# Designing a nanobody against bacterial ribonuclease P protein

The target is the protein component of bacterial ribonuclease P.

Target sequence: MKKNGLPKNLIAKNQSNISNLFINGHRLISQSFDLLYLPDQPKLTVLFAASKHFKTHVKKNEAKRLLRELFRKNKTSIPRNLSIALIAKKQIKKQKFTRLENEFTEMVFSAFR

Starting nanobody, numbered sequentially along its chain: QVQLQESGGGTVQPGGSLKLSCSAAPEIADSINVMGWFRQAPGQEREFVAGIILSIGITYYADSVKGRFTISRDNAMNAVYLQMNSVKAEDTAVYYCAALKDYSNSLRAEDYDYWGQGTQVTVSS

The two are predicted to dock like this:
Amino acid sequence: MKKNGLPKNLIAKNQSNISNLFINGHRLISQSFDLLYLPDQPKLTVLFAASKHFKTHVKKNEAKRLLRELFRKNKTSIPRNLSIALIAKKQIKKQKFTRLENEFTEMVFSAFR
Amino acid sequence: QVQLQESGGGTVQPGGSLKLSCSAAPEIADSINVMGWFRQAPGQEREFVAGIILSIGITYYADSVKGRFTISRDNAMNAVYLQMNSVKAEDTAVYYCAALKDYSNSLRAEDYDYWGQGTQVTVSS
């Protein structure tokens, strides 16, 4: 029914699991954001973050909102047994959303076929 | 050139407290994403103590210091602090600040890109 909804239980909240993702995860680099992922997890979880470049709470939340929208619209291409983090870089605000979608689909295709 | 500068080392009594600081030189500050602390006691290998992912504030600790030590960062994300409480004799070591360019953390010293010169912490009566 809700084709673009993002279930609340997808959002990563466990600090130990988030730390593990950053310690052991794979990193994919793009101009507008980075993607970290850790395979072979019990379920899909996602973290949305902003890089150090974003200095205010408002700017961080704007960047994270773009990442949430990007993920929400493209989540069907992502495997279920995965922990991932999307980390916004300063260039994200200079890009059209369709450019962000192209970056995302390129990374997902590269990492997950 | 000094890329990471530690301060705050010294002598403290068992059960006491001490706060260490580490600042990143401007040349590396924009390129680092993780900062942390390692320590080395005489005759021992350098071991992980605590780390923080600067952009999101997620912290992680060695089991031996959980509940006693707290790592934190400044608002500019160019410095970190190690608050050492309830110190024990086995905490005596040279404490090293370390930093990573990568977002992925590591518990292994050989993965870190930048190192401070170390500051001595001595726990004695």

Every structure and binding effect here comes from computation rather than measurement.

## Trial 1

What do I58K, T59E and Y60A do in the nanobody's CDR2? The starting design, the first template, cannot be placed reliably on the target, so its contacts are unknown.

Result: They are expected to reduce affinity. Two charges arrive and an aromatic ring leaves, but no dependable structure shows which matters.

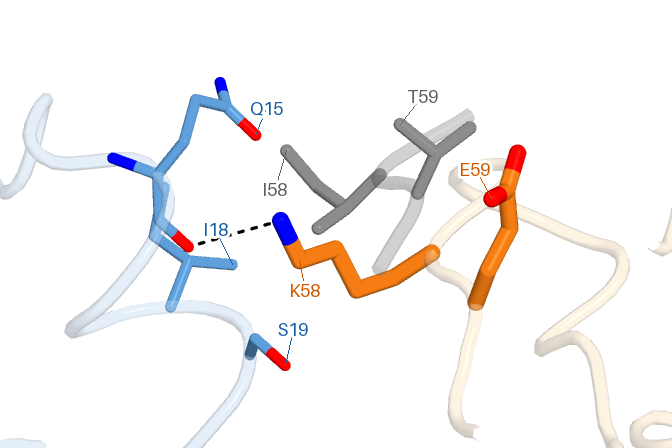
I58K and T59E are shown with target Q15, I18 and S19, with old side chains gray, new ones orange and target residues blue. Only one of the repeated predictions is pictured each time, with dashes for its possible hydrogen bonds; the text goes by what most predictions agree on, which may be fewer bonds.

## Trial 2

What if I58L in CDR2 accompanies S104D and N105I in CDR3?

Result: Predicted affinity falls, and the template stays. Leucine closely resembles isoleucine, whereas the CDR3 changes alter charge and polarity, but their effects cannot be separated.

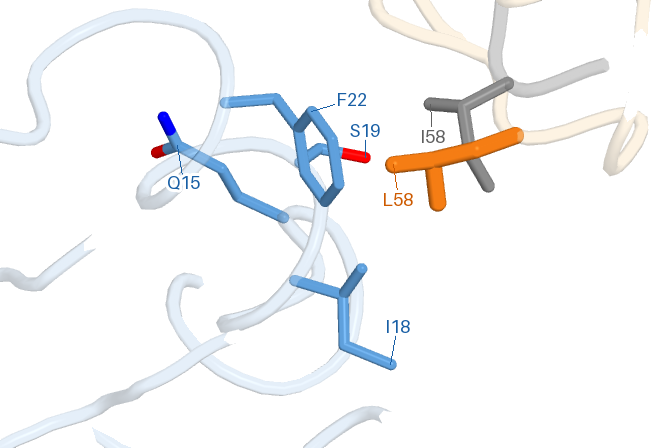
I58L is shown with target Q15, I18, S19 and F22.

## Trial 3

How does N33L in CDR1 fare with L54V and Y60R in CDR2?

Result: The set is expected to reduce affinity and is dropped. The binding position remains uncertain, so contacts offer no explanation.

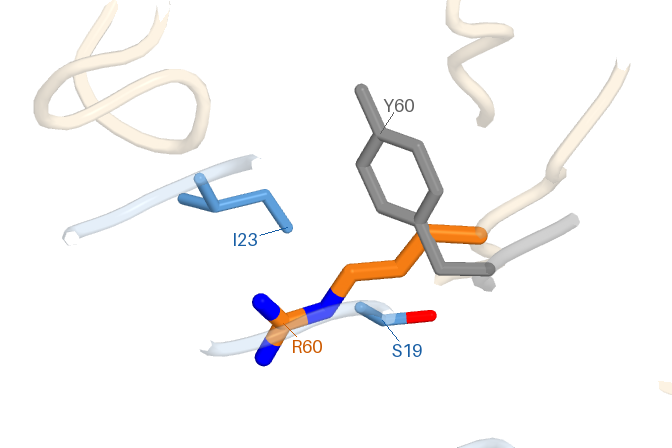
Y60R appears with target S19 and I23.

## Trial 4

What comes of two polar replacements, S55Q in CDR2 and Y103H in CDR3?

Result: Reduced affinity is expected, again without a trustworthy model of the complex.

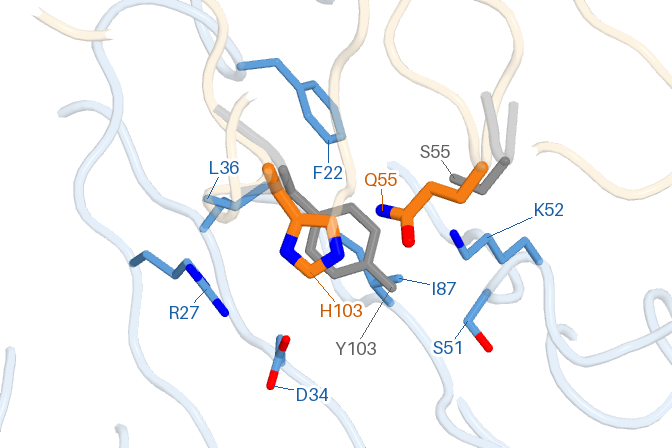
Y103H and S55Q appear with target residues including F22, R27 and S51.

## Trial 5

What happens when CDR2 takes two bulky rings, S55W and I58W, and CDR3 a positive charge, Y103K?

Result: This is expected to reduce affinity. Extra aromatic surface does not settle the binding position in this combination.

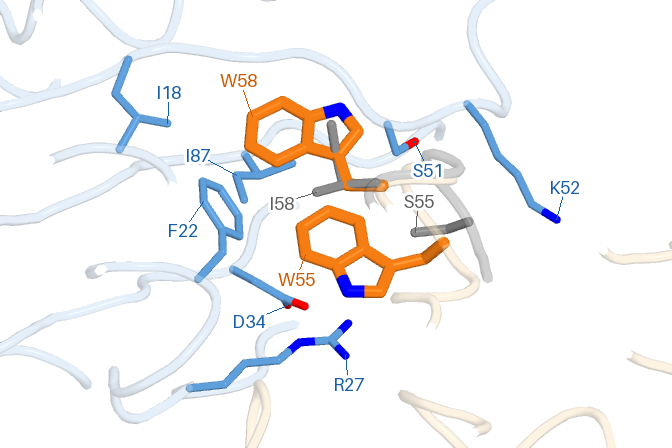
S55W and I58W are shown with target I18, F22 and I87, the old binder overlaid on the new pose.

## Trial 6

What about one change per loop: I32E in CDR1, I58Y in CDR2 and S104W in CDR3?

Result: Computed affinity drops, with no reliable contacts to say why.

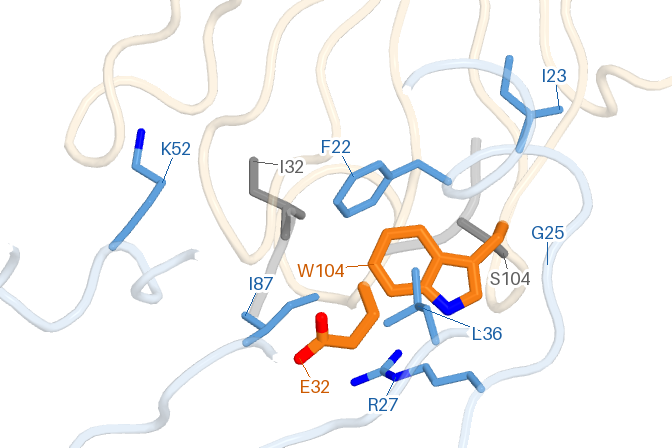
S104W and I32E appear with target residues including F22, R27 and K52.

## Trial 7

How does CDR3 respond to a longer acid, D102E, and two tyrosines, S104Y and N105Y?

Result: Affinity is expected to stay about the same. The placement is still uncertain, and the changes are not kept.

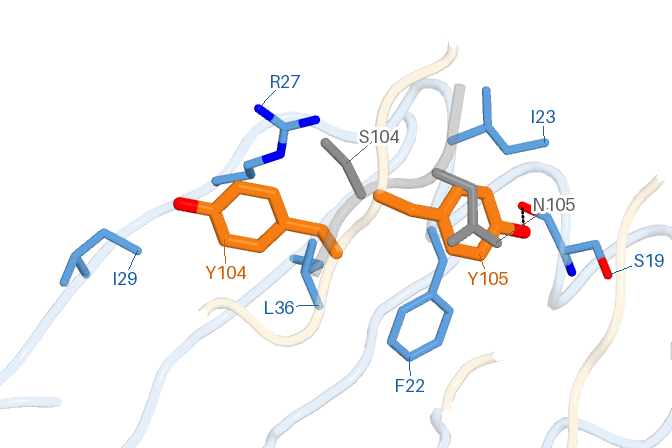
N105Y and S104Y are drawn with target F22, I23, R27 and L36.

## Trial 8

What follows from I53V and T59I in CDR2 with Y103F in CDR3?

Result: Shortening one side chain and removing two hydroxyls is expected to reduce affinity, for reasons the model leaves open. The starting design remains the template.

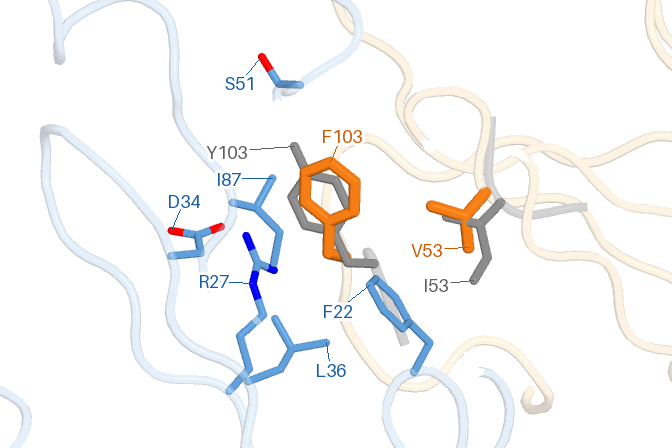
Y103F and I53V are drawn with target F22, R27 and I87.

## Trial 9

What do three nonpolar replacements do: S55I and I58F in CDR2, and D102M in CDR3?

Result: They are expected to enhance affinity greatly, and this design becomes the template. The complex is now well defined, with I55 against target F22 and F58 against target S19 and I23. M102 makes no lasting contact, so the CDR2 pair probably helps by covering nonpolar surface on the target helix, although no change is tested alone.

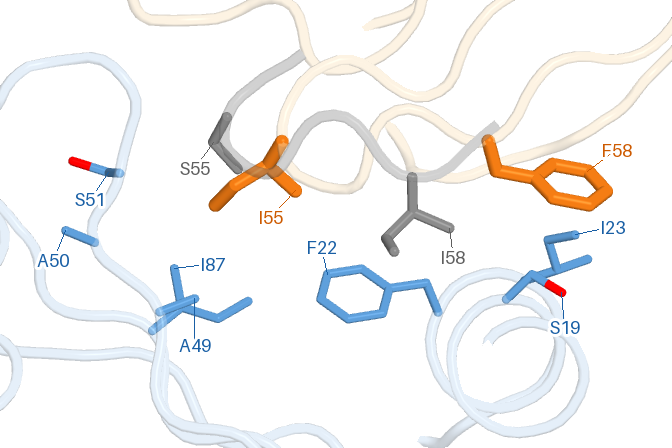
S55I and I58F appear with target residues including S19, F22 and I23.

## Trial 10

What if A29V and N33D in CDR1 join I56F in CDR2? In the template, A29 makes a backbone hydrogen bond to target K52, N33 grazes target R27, and I56 rests on target I18, S19 and F22.

Result: A large reduction in affinity is expected, and the set is discarded. The nanobody no longer has a definite placement. Phenylalanine may crowd the space isoleucine fills, though the CDR1 changes could equally be responsible.

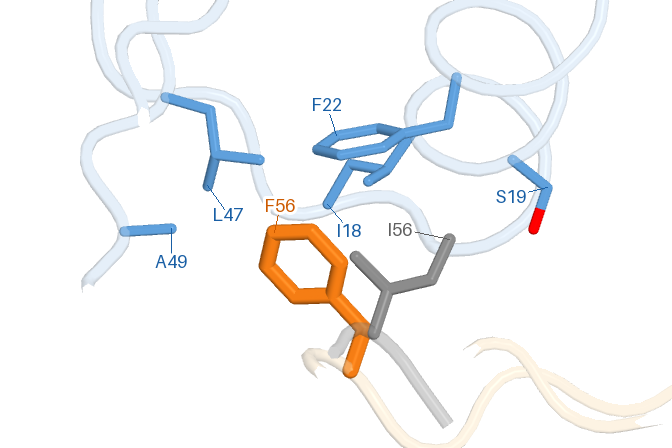
I56F is shown with target I18, S19, F22, L47 and A49.

## Trial 11

How do M102D, S104L and N105H fare in CDR3? M102 has no steady partner, S104 only brushes target I23, and N105 lies against that same residue.

Result: Together they are expected to enhance affinity, and all three enter the template. The restored D102 forms a salt bridge with target R27, L104 nestles against target F22, G25, H26 and L36, and the backbone of H105 hydrogen-bonds to that of target F22.

The nanobody also shifts: I53 moves from target I23 to F22, I55 leaves target F22 for S51 and K52, and I56 loses target I18. Charge pairing and leucine burial plausibly contribute, but their shares are unknown.

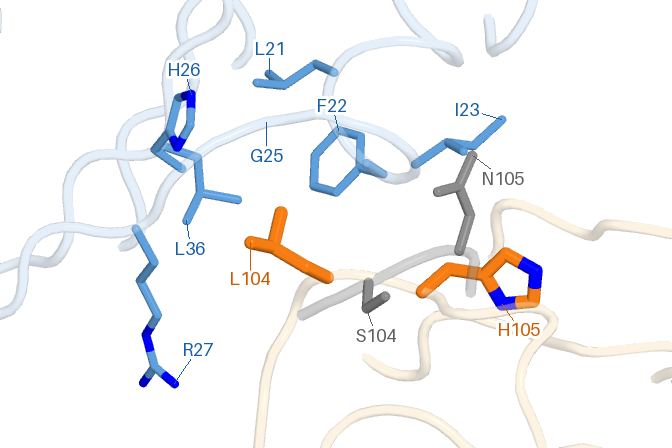
S104L and N105H appear with target F22, G25, H26 and L36, the old binder overlaid on the new pose.

## Trial 12

What is the effect of D102S, Y103R and H105L in CDR3? D102 pairs with target R27, Y103 lies against target R27 and I87, and H105 bonds to target F22 through their backbones.

Result: The changes are expected to reduce affinity sharply and are dropped. No reliable complex remains. A likely reason is that an acid is removed and a positive charge added beside target R27, turning attraction into repulsion.

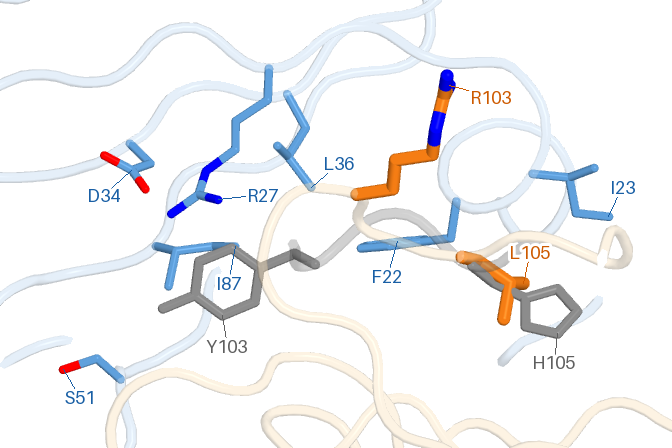
Y103R and H105L appear with target F22, R27 and I87, the variant overlaid on the template's pose.

## Trial 13

What do I32V in CDR1 and I56L in CDR2 do? I32 makes a backbone hydrogen bond to target K52, and I56 touches target F22 and L47.

Result: Enhanced affinity is expected, and both changes are carried forward. V32 and L56 keep the same partners, while binder Y60 loses a hydrogen bond to the backbone of target S19. The contacts do not explain the gain. Leucine branches farther from the backbone than isoleucine and may fit better, but V32 could also contribute.

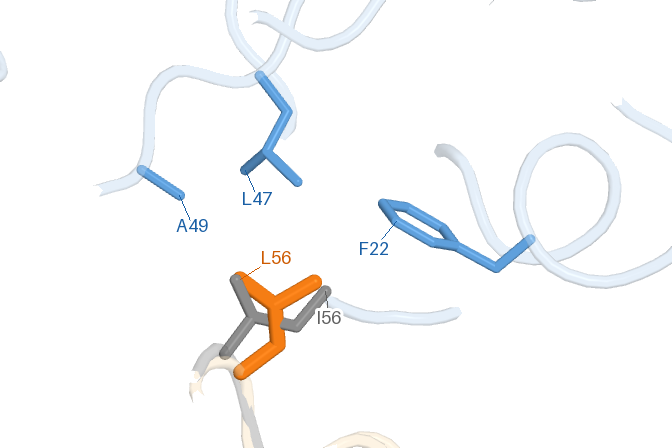
I56L is drawn with target F22, L47 and A49.

## Trial 14

What about L56I and T59H in CDR2 with L104Q in CDR3? L56 touches target F22 and L47, T59 makes a backbone hydrogen bond to target Q15, and L104 covers target F22, G25, H26 and L36.

Result: This is expected to reduce affinity greatly, so the template stands. I56 touches target I18 and F22 but not L47, and H59 finds no stable partner. Q104 keeps target F22 and hydrogen-bonds to the backbone of target G25, but gives up H26 and L36.

Elsewhere, binder F58 trades target I18 and F22 for S19, and Y60 loses target I23, while binder L54 and Y103 gain target K52 and F22, respectively. The new contacts apparently cannot repay the lost nonpolar packing and backbone bond.

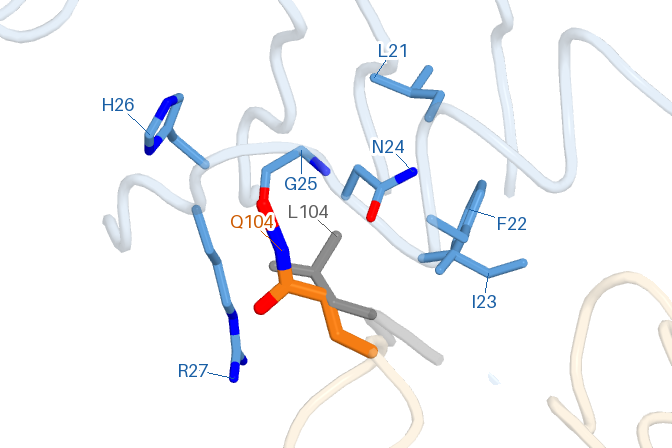
L104Q appears with target residues including F22, G25 and H26.

## Trial 15

What happens when K101A, Y103E and L104D make CDR3 more negative? K101 grazes target R27, Y103 rests on target R27 and I87, and L104 covers target F22, G25, H26 and L36.

Result: Predicted affinity falls steeply, the placement becomes uncertain, and the template is retained. Acids might seem suited to target R27, but these replace residues that cover nonpolar surface, where stripping water from a charge is probably too costly.

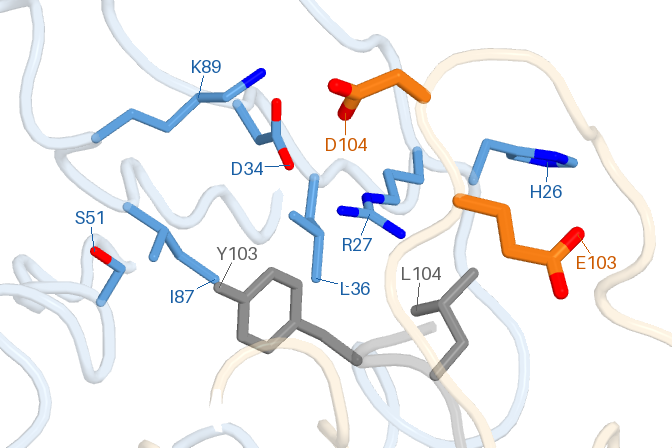
L104D and Y103E appear with target R27, L36 and I87, the variant overlaid on the template's pose.

## Trial 16

How does L56I in CDR2 fare with K101P and D102S in CDR3? L56 touches target F22 and L47, while target R27 meets K101 lightly and forms a salt bridge with D102.

Result: The set is expected to reduce affinity substantially and is not adopted. I56 retains only target F22, and P101 and S102 merely brush target R27. Losing the salt bridge and the target L47 contact probably matters, and proline may also constrain the loop.

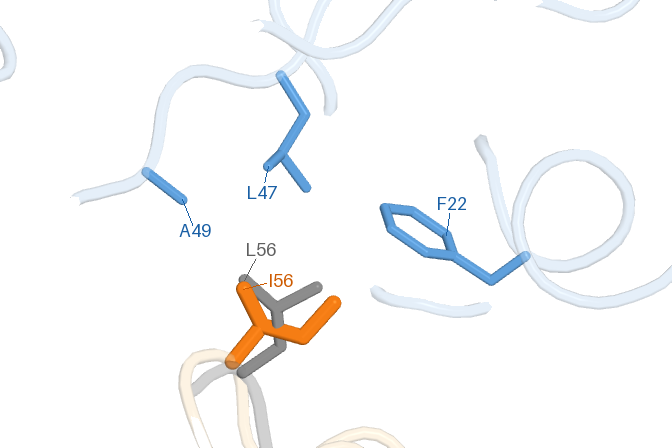
L56I is shown with target F22, L47 and A49.

## What does this target want from a binder?

The best design comes from trial 13 and is predicted to bind far better than the start. It carries I32V, S55I, I56L, I58F, S104L and N105H.

Final sequence: QVQLQESGGGTVQPGGSLKLSCSAAPEIADSVNVMGWFRQAPGQEREFVAGIILILGFTYYADSVKGRFTISRDNAMNAVYLQMNSVKAEDTAVYYCAALKDYLHSLRAEDYDYWGQGTQVTVSS

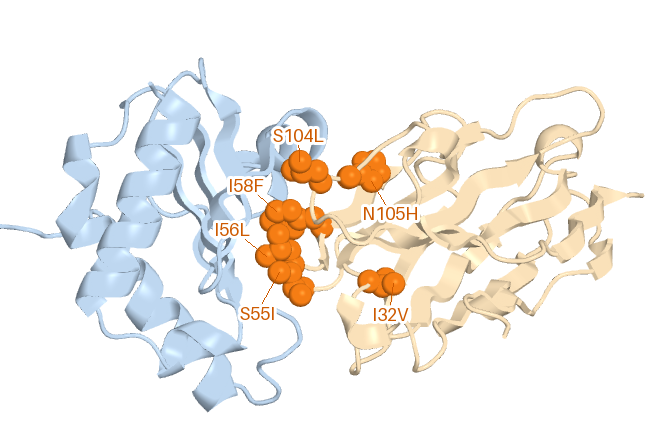
The final complex shows the target in pale blue, the binder in pale orange and side chains that differ from the start as orange spheres.

The predictions favor nonpolar side chains around target F22, supplied by binder I53, L56, F58 and L104. Leucine at 56 also reaches target L47, and the F58 ring extends to target N14, Q15 and I18. Binder I55 covers target S51, K52 and I87, and Y60 rests on target I23. At target R27, they favor an acid at binder position 102 beside an aromatic residue at 103.

Backbone hydrogen bonds complete the modelled interface: binder A29, V32 and framework M77 to target K52, T59 to target Q15, and H105 to target F22. These probably depend more on loop shape than on a particular side chain.

The predictions disfavor combinations that put a charge at binder position 103, put glutamine or aspartate at 104, replace D102 with serine, or enlarge 56 to phenylalanine. Because every trial combines changes, each single-position preference remains an inference.